The target is a DUF2203 family protein from a Chloroflexota bacterium.

Target sequence: MPSDLASRIERFAEMAEDLEAYLDERAELVELFIRRELIEDALRAGAELAAADRARLDAADAKLLRRRRRLLRRFPELFEDRPADVPRVYWWWYLDEGPRVREEPVAGAKER

Starting nanobody, numbered sequentially along the chain: EVQLVESGGGLVQAGGSLRLSCVASGIISDDNYMAWYRQPPGNERDWVATIRKTRKYYADSVKGRFTVSRDNAKNTLYLQMNSLEPEDTATYYCWDLNRRIWGQGTLVTVSS

Co-folded model of the target and the binder:
Amino acid sequence: MPSDLASRIERFAEMAEDLEAYLDERAELVELFIRRELIEDALRAGAELAAADRARLDAADAKLLRRRRRLLRRFPELFEDRPADVPRVYWWWYLDEGPRVREEPVAGAKER
Amino acid sequence: EVQLVESGGGLVQAGGSLRLSCVASGIISDDNYMAWYRQPPGNERDWVATIRKTRKYYADSVKGRFTVSRDNAKNTLYLQMNSLEPEDTATYYCWDLNRRIWGQGTLVTVSS
Repeated sequence: MPSDLASRIERFAEMAEDLEAYLDERAELVELFIRRELIEDALRAGAELAAADRARLDAADAKLLRRRRRLLRRFPELFEDRPADVPRVYWWWYLDEGPRVREEPVAGAKER
Repeated sequence: EVQLVESGGGLVQAGGSLRLSCVASGIISDDNYMAWYRQPPGNERDWVATIRKTRKYYADSVKGRFTVSRDNAKNTLYLQMNSLEPEDTATYYCWDLNRRIWGQGTLVTVSS
């Protein structure tokens, strides 16, 4: 039973593909972010994805990450006014804090 | 079949207040993405406010003047509108993203 989840992913991916069109409209970005919440909630509740749907979701997520600086510059209040109780698993709401890019693996050190 | 019915619209003078209601014929819960949109005469539908769980989001044009809320026991979404301006004149629509349904709309006219 993933037809509803697959439909949610398809719609989310379509909106993410048109991010340039949404750069001037806060409302569409808010809707995009909350549609992603619905997908995440289903996945965490145990829904499974076909490989094609997983790939589509991954591509859409990557586009959001690639555009984070533009989103932050265009809609700073969306992130500054973020409600305090937004769960961290909704990482797209936290683009202003960046990923854990500083957690680099320790290079090649030999241990005793 | 679930329907959304808006009410509370009418004619009001600038500076006045109105409270809109959106009653769902089915159960709504905190997981439902509920929103208010408005369509000014001759224009496209614009986002006004969104609520999901405890989180509320507002368009810049209404922030500080409008408040969205929900009473799940009554299956009702509310929009409290204060300090109304002529630019707030529009048909106001309730939207349930989870069910992908719109209400029929309620007209608000703000006279100067």

Nothing was measured in a laboratory: every structure and every outcome is a computed prediction.

The first variant carried Y33K, in CDR1, where the binder's Tyr33 packed against the target's Ile34. Predicted affinity fell relative to the starting design, which remained the reference. No reliable pose emerged. A charged lysine was probably a poor neighbour for a hydrophobic isoleucine.

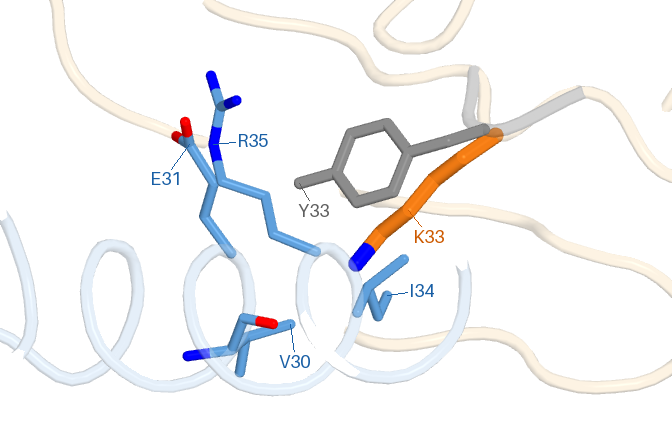
Y33K overlaid on the starting pose near target Glu31 and Ile34, with the old side chain gray, the new one orange and target residues blue. Only one of the repeated predictions is pictured each time, with dashes for its possible hydrogen bonds; the text counts only contacts that most of the models share.

R52F replaced a CDR2 arginine that formed salt bridges with the target's Glu37 and Asp41. The variant was predicted to bind far better and became the reference. Phe52 packed against target Ile34 and Leu38, while binder Tyr57 lost touch with target Pro83. Covering these hydrophobic helix residues with an aromatic ring was apparently worth more than the salt bridges.

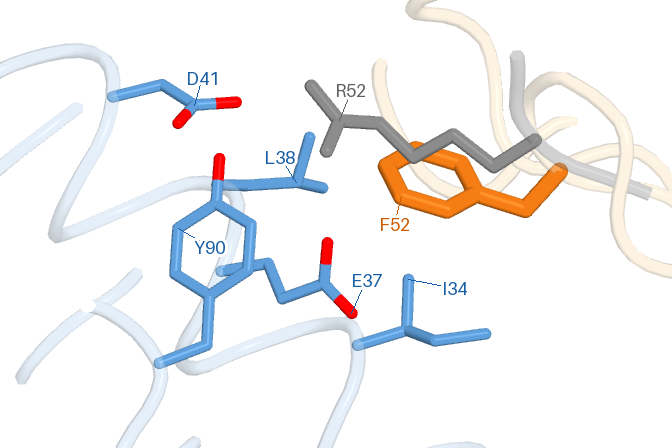
R52F with target Ile34, Glu37, Leu38 and Asp41.

Next door, K53G removed a lysine that paired with the target's Asp41. The mutation severely impaired modelled binding, and the reference was kept. The complex could not be placed with confidence. With Arg52 gone, Lys53 may have been an essential partner for this acidic site, and glycine may also have loosened the loop.

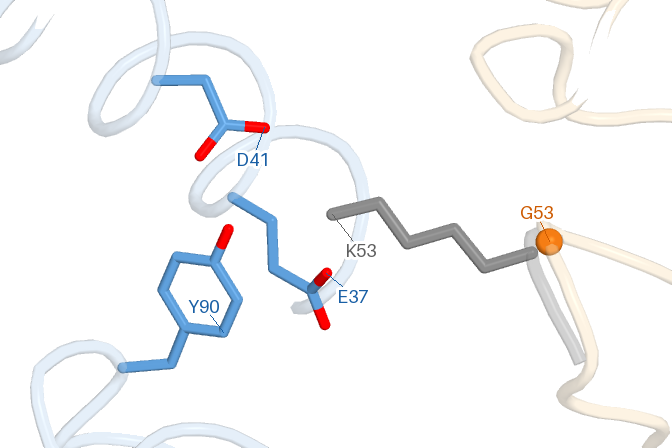
K53G with target Glu37, Asp41 and Tyr90.

T50I and Y57V were combined in CDR2. Thr50 had no persistent target contact, whereas Tyr57 lay against the target's Val30 and Trp93. Carrying both, the nanobody was expected to be a much weaker binder than the reference. Its pose was uncertain. Valine probably could not span the surface covered by tyrosine, although either mutation could have been responsible.

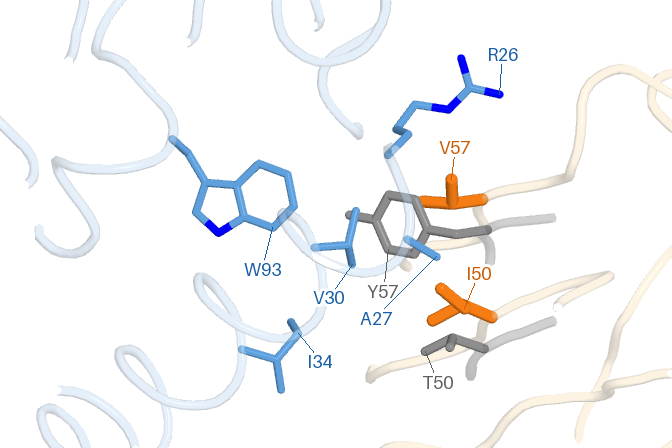
T50I and Y57V with target Val30, Ile34 and Trp93.

In CDR3, N98T altered an asparagine that only grazed the target's Arg8 and Leu38. Computed affinity dropped sharply, so the mutation was discarded. Thr98 made no lasting contact with the target. So small a change in contacts did not explain so large an effect.

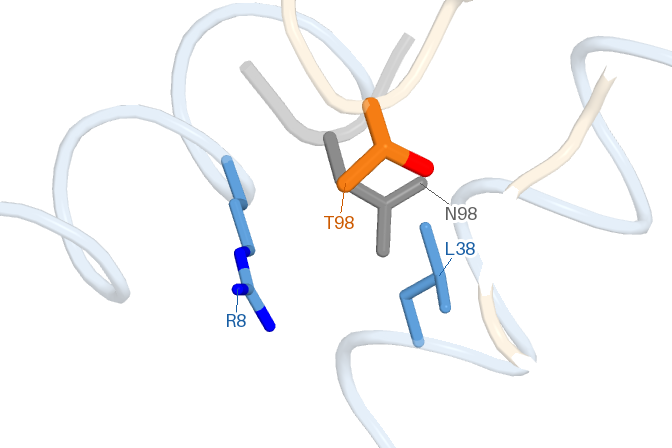
N98T with target Arg8 and Leu38.

Another variant paired Y57M with L97D. Tyr57 rested on the target's Val30 and Trp93, and Leu97, in CDR3, on its Glu31 and Arg35. The prediction was for far worse binding than the reference, and no dependable pose was found. Losing the aromatic ring, or bringing a carboxylate near target Glu31, could each have contributed.

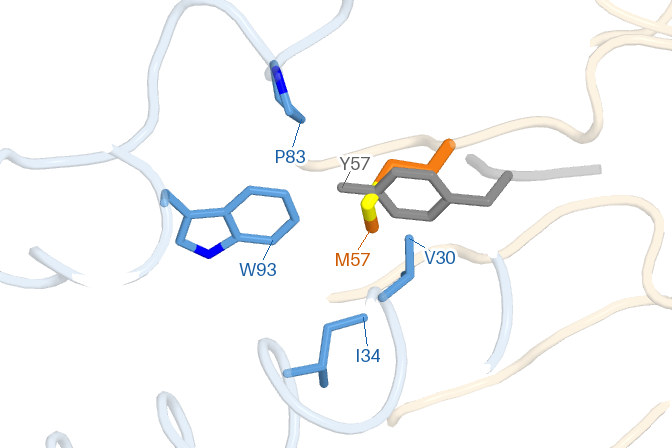
Y57M with target Val30, Ile34, Pro83 and Trp93.

F52I and L97I together changed the binder's contacts with target Ile34 and Leu38, and with Glu31 and Arg35, respectively. The pair greatly weakened predicted binding and was dropped. Both isoleucines packed only against Ile34. Binder Tyr33 exchanged target Glu31 for Leu38, Tyr57 exchanged Val30 for Pro83, and Arg100 approached the like-charged target Arg11. Hydrophobicity alone seemed insufficient, with shape mattering at one or both positions.

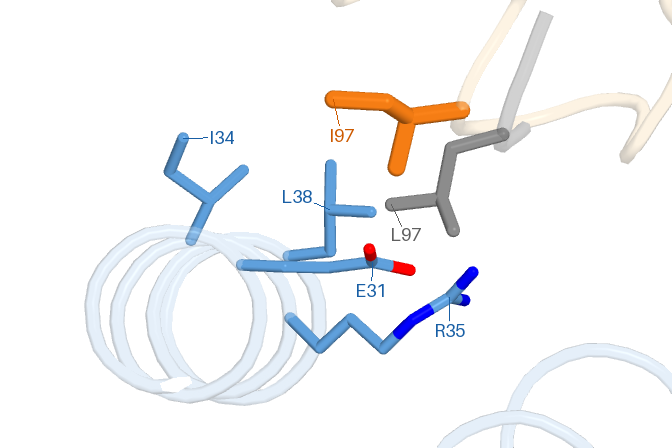
L97I with target Glu31, Ile34, Arg35 and Leu38.

K53W placed a large aromatic residue where the binder's lysine formed a salt bridge with target Asp41. This nanobody was predicted to be a much weaker binder, leaving the reference unchanged. Trp53 found no stable contact. Since glycine and tryptophan had fared alike, the missing positive charge was the likeliest common cause.

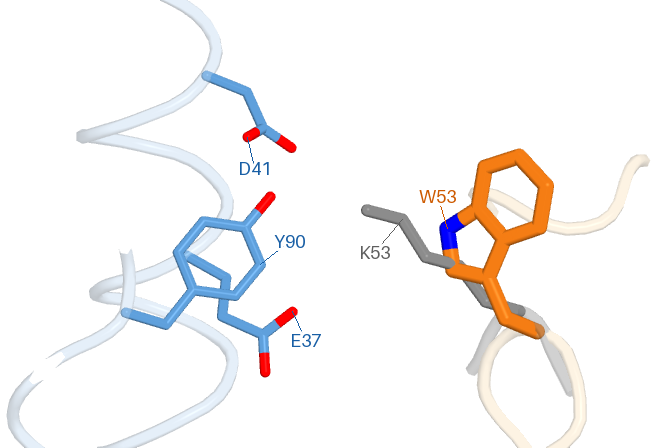
K53W with target Glu37, Asp41 and Tyr90.

Y58L changed a CDR2 residue whose backbone was hydrogen-bonded to the target's Arg26. Modelled affinity stayed about level, and the reference was retained. Leu58 made the same bond. A main-chain interaction needs no particular side chain, which probably accounted for the tolerance.

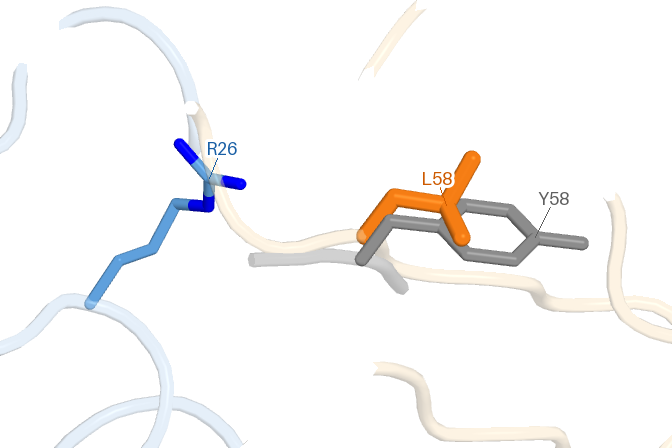
Y58L with target Arg26.

Y33W and F52L were then introduced together. Tyr33 touched the target's Glu31 and Ile34, and Phe52 its Ile34 and Leu38. The variant was expected to bind far worse and was set aside. It gave no trustworthy pose. Tryptophan may have crowded the helix, or leucine may have covered it less well; this variant could not separate the two.

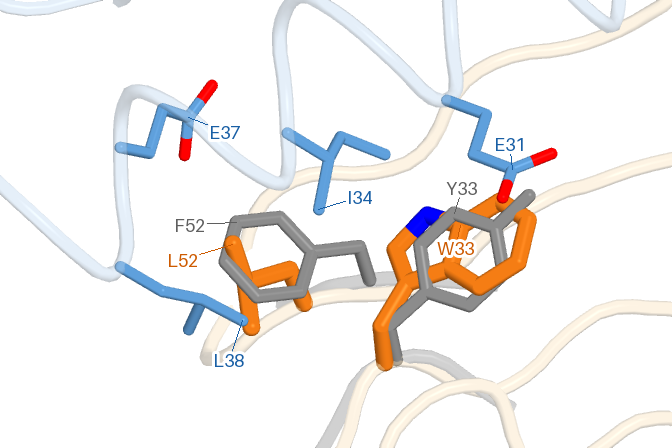
Y33W and F52L with target Glu31, Ile34, Glu37 and Leu38.

R55V and Y57S shortened two CDR2 side chains. Arg55 formed a salt bridge with the target's Glu37 and lay along its loop residues Pro83 and Val86, while Tyr57 contacted Val30 and Trp93. The mutations badly impaired computed binding and were not kept. The binding mode was unresolved, plausibly because a charge pair and much packing surface were removed at once.

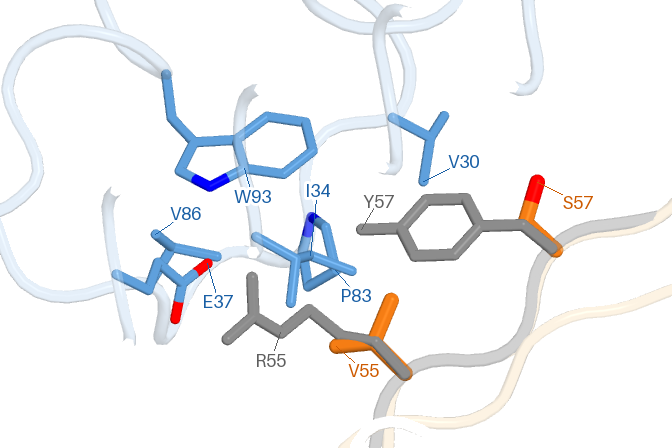
R55V and Y57S overlaid on the reference pose, with target Val30, Glu37, Pro83, Val86 and Trp93.

R55E alone reversed the charge of the arginine that contacted target Glu37, Pro83 and Val86. With it, the nanobody was predicted to be a far weaker binder than the reference. No convincing pose was obtained. Glutamate would be expected to repel Glu37 and to offer less surface to the target's loop.

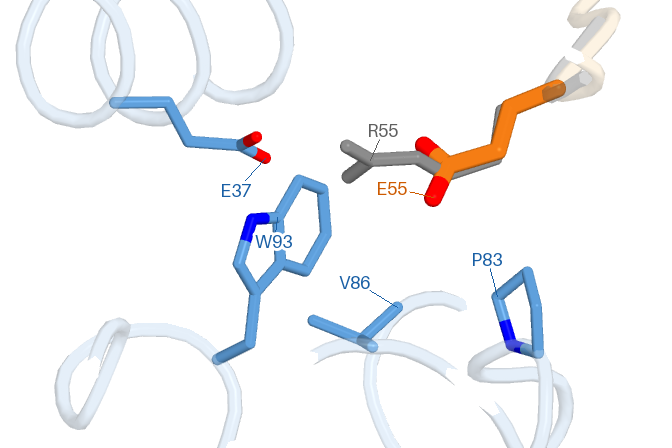
R55E overlaid on the reference pose, with target Glu37, Pro83 and Val86.

Y33A cut the tyrosine that packed on target Glu31 and Ile34 back to a methyl group. Predicted affinity rose, and this variant became the reference. Ala33 still touched Ile34. Binder Lys53 and Lys63 gained salt bridges with target Glu37 and Asp81, respectively, and Leu97 gained a backbone hydrogen bond to target Arg35. A small nonpolar residue, unlike the long lysine tried earlier, may have let the surrounding surfaces settle together.

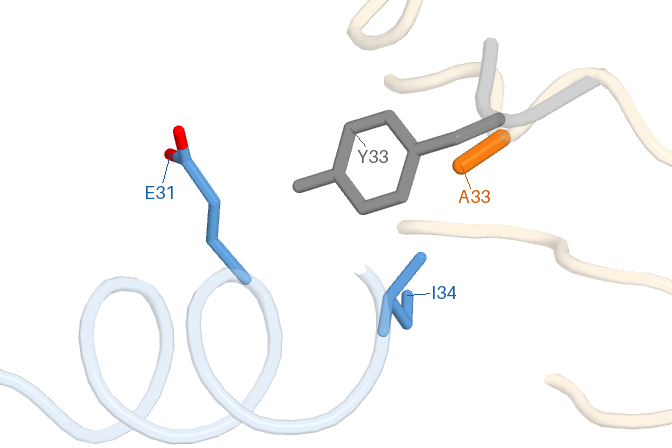
Y33A with target Glu31 and Ile34.

L97R replaced the leucine that packed against the target's Glu31 and Arg35 and made the backbone bond to Arg35. The variant was modelled as binding far worse, and leucine was retained. Arg97 packed on Glu31 and formed a salt bridge with it, but sat close to Arg35 and lost the hydrogen bond. Beside two opposite charges, a charged side chain probably could not attract one without repelling the other.

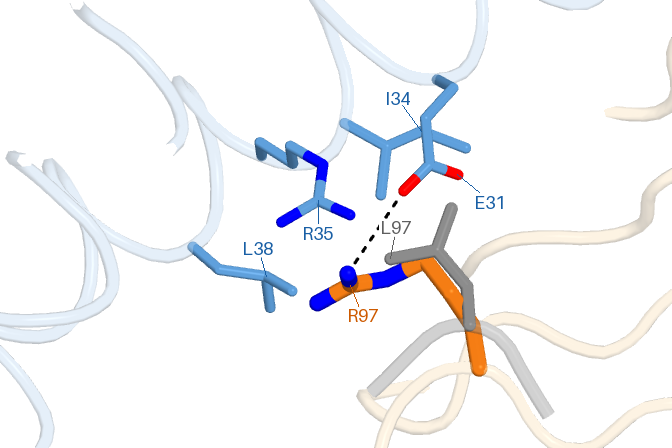
L97R with target Glu31, Ile34, Arg35 and Leu38.

D31Y was combined with R55I. Asp31, in CDR1, lay near the like-charged target Asp41, and Arg55 engaged target Glu37, Pro83 and Val86. Together the mutations strongly reduced expected binding, so neither was adopted. The pose was unreliable. Loss of the Arg55 salt bridge fitted the earlier results, but the effect of Tyr31 remained unknown.

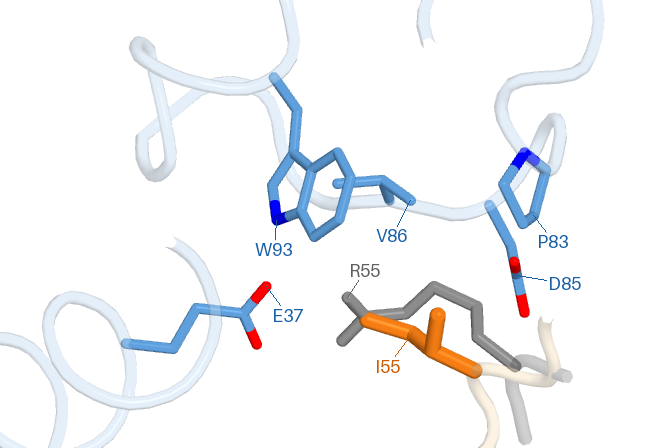
R55I with target Glu37, Pro83 and Val86.

N98E and R100D added negative charge to CDR3. Asn98 merely brushed the target's Leu38, and Arg100 sat near its Arg11. The nanobody carrying both was predicted to be a stronger binder and became the reference. Glu98 formed a salt bridge with target Arg8, hydrogen-bonded to Ser3 and packed on Pro2 and Leu38, while Asp100 made no regular contact. Binder Trp95 took over packing on target Glu31 from Leu97, which also lost its backbone bond, and Asp31 no longer lay close to target Asp41. The new contacts, relief of repulsion, or both could have produced the gain.

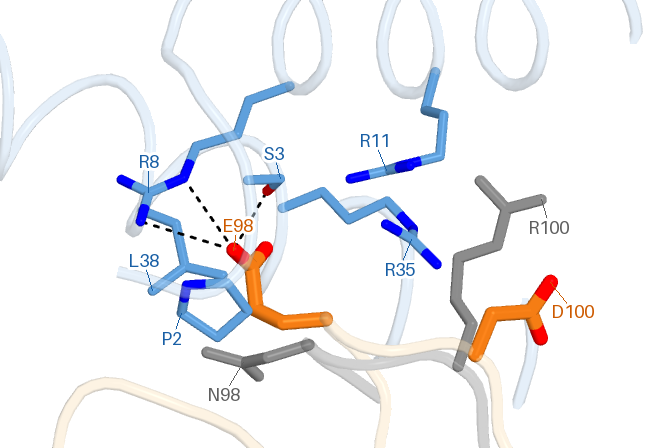
N98E and R100D with target Pro2, Ser3, Arg8, Arg11 and Leu38.

F52L was next paired with R55K. Phe52 now covered target Ile34, Glu37 and Leu38, and Arg55 still contacted Glu37, Pro83 and Val86. Computed affinity fell steeply, and the reference stood. The pose shifted: Leu52 lost Ile34, and Lys55 kept the Glu37 salt bridge but left Pro83 and Val86 for target Tyr90. Binder Ala33 lost Ile34, Lys53 lost Glu37 and Tyr57 lost Val30. New packing by binder Tyr37, Trp47 and Thr50 apparently did not compensate.

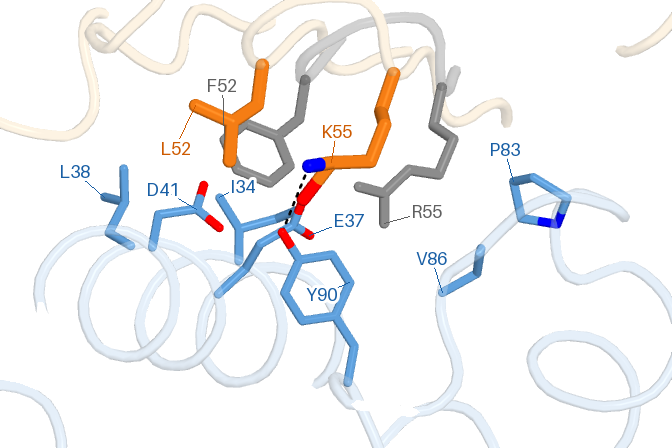
F52L and R55K with target Ile34, Glu37, Leu38, Pro83, Val86 and Tyr90.

F52L was also made alone, replacing the ring that lay over target Ile34, Glu37 and Leu38. The variant was predicted to bind far worse and was not retained. Leu52 reached Ile34 and Glu37 but not Leu38. Binder Ala33 and Tyr57 lost target Ile34 and Leu78, respectively, though Trp47 gained Val30. Leucine seemed too small to span the patch, and this mutation could by itself have accounted for the losses in both double variants containing it.

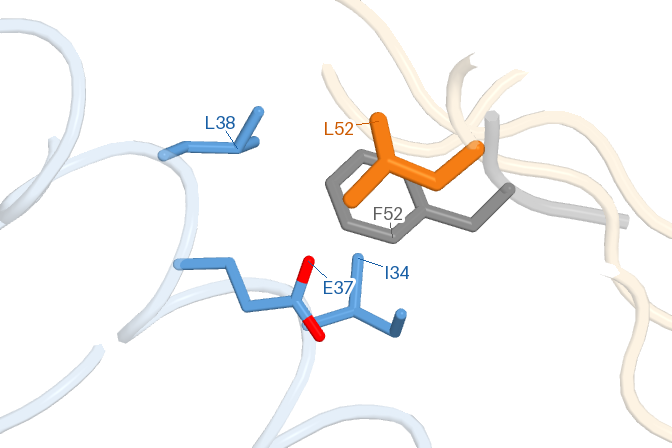
F52L with target Ile34, Glu37 and Leu38.

The best design overall carried Y33A, R52F, N98E and R100D. It had a confidently modelled interface and was predicted to bind far better than the starting nanobody.

Final sequence: EVQLVESGGGLVQAGGSLRLSCVASGIISDDNAMAWYRQPPGNERDWVATIFKTRKYYADSVKGRFTVSRDNAKNTLYLQMNSLEPEDTATYYCWDLERDIWGQGTLVTVSS

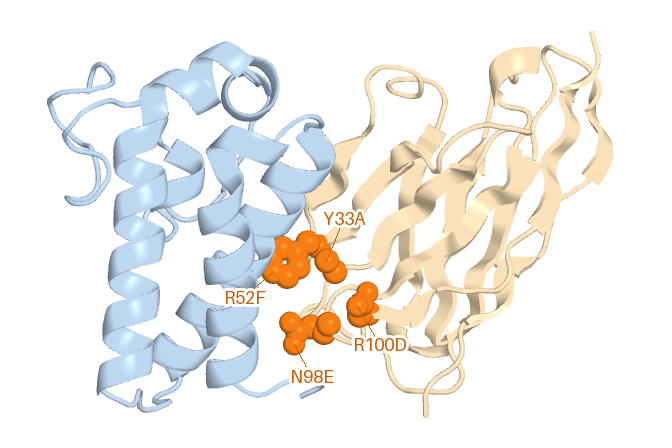
The final complex, with the target pale blue, the binder pale orange and the side chains that differ from the start as orange spheres.

The predictions favored a binder that covered the target's Ile34 and Leu38 with an aromatic ring at position 52, supported by a small nonpolar residue at 33. They favored positive charge beside that patch, with Lys53 facing target Glu37 and Asp41, and Arg55 pairing with Glu37 while packing on Pro83 and Val86. Tyr57, against target Val30, Leu78 and Trp93, also appeared worth keeping, although it was never mutated alone.

In CDR3, the preferred arrangement was a neutral leucine at 97, against target Arg35, and acidic residues at 98 and 100, tested only as a pair, near the target's basic N-terminal region. Position 58 bonded through its backbone and tolerated leucine. The predictions disfavored a smaller aliphatic residue at 52, loss of the positive charge at 53, its reversal at 55, lysine at 33, threonine at 98, and arginine at 97, where a new salt bridge came with a like-charged neighbour.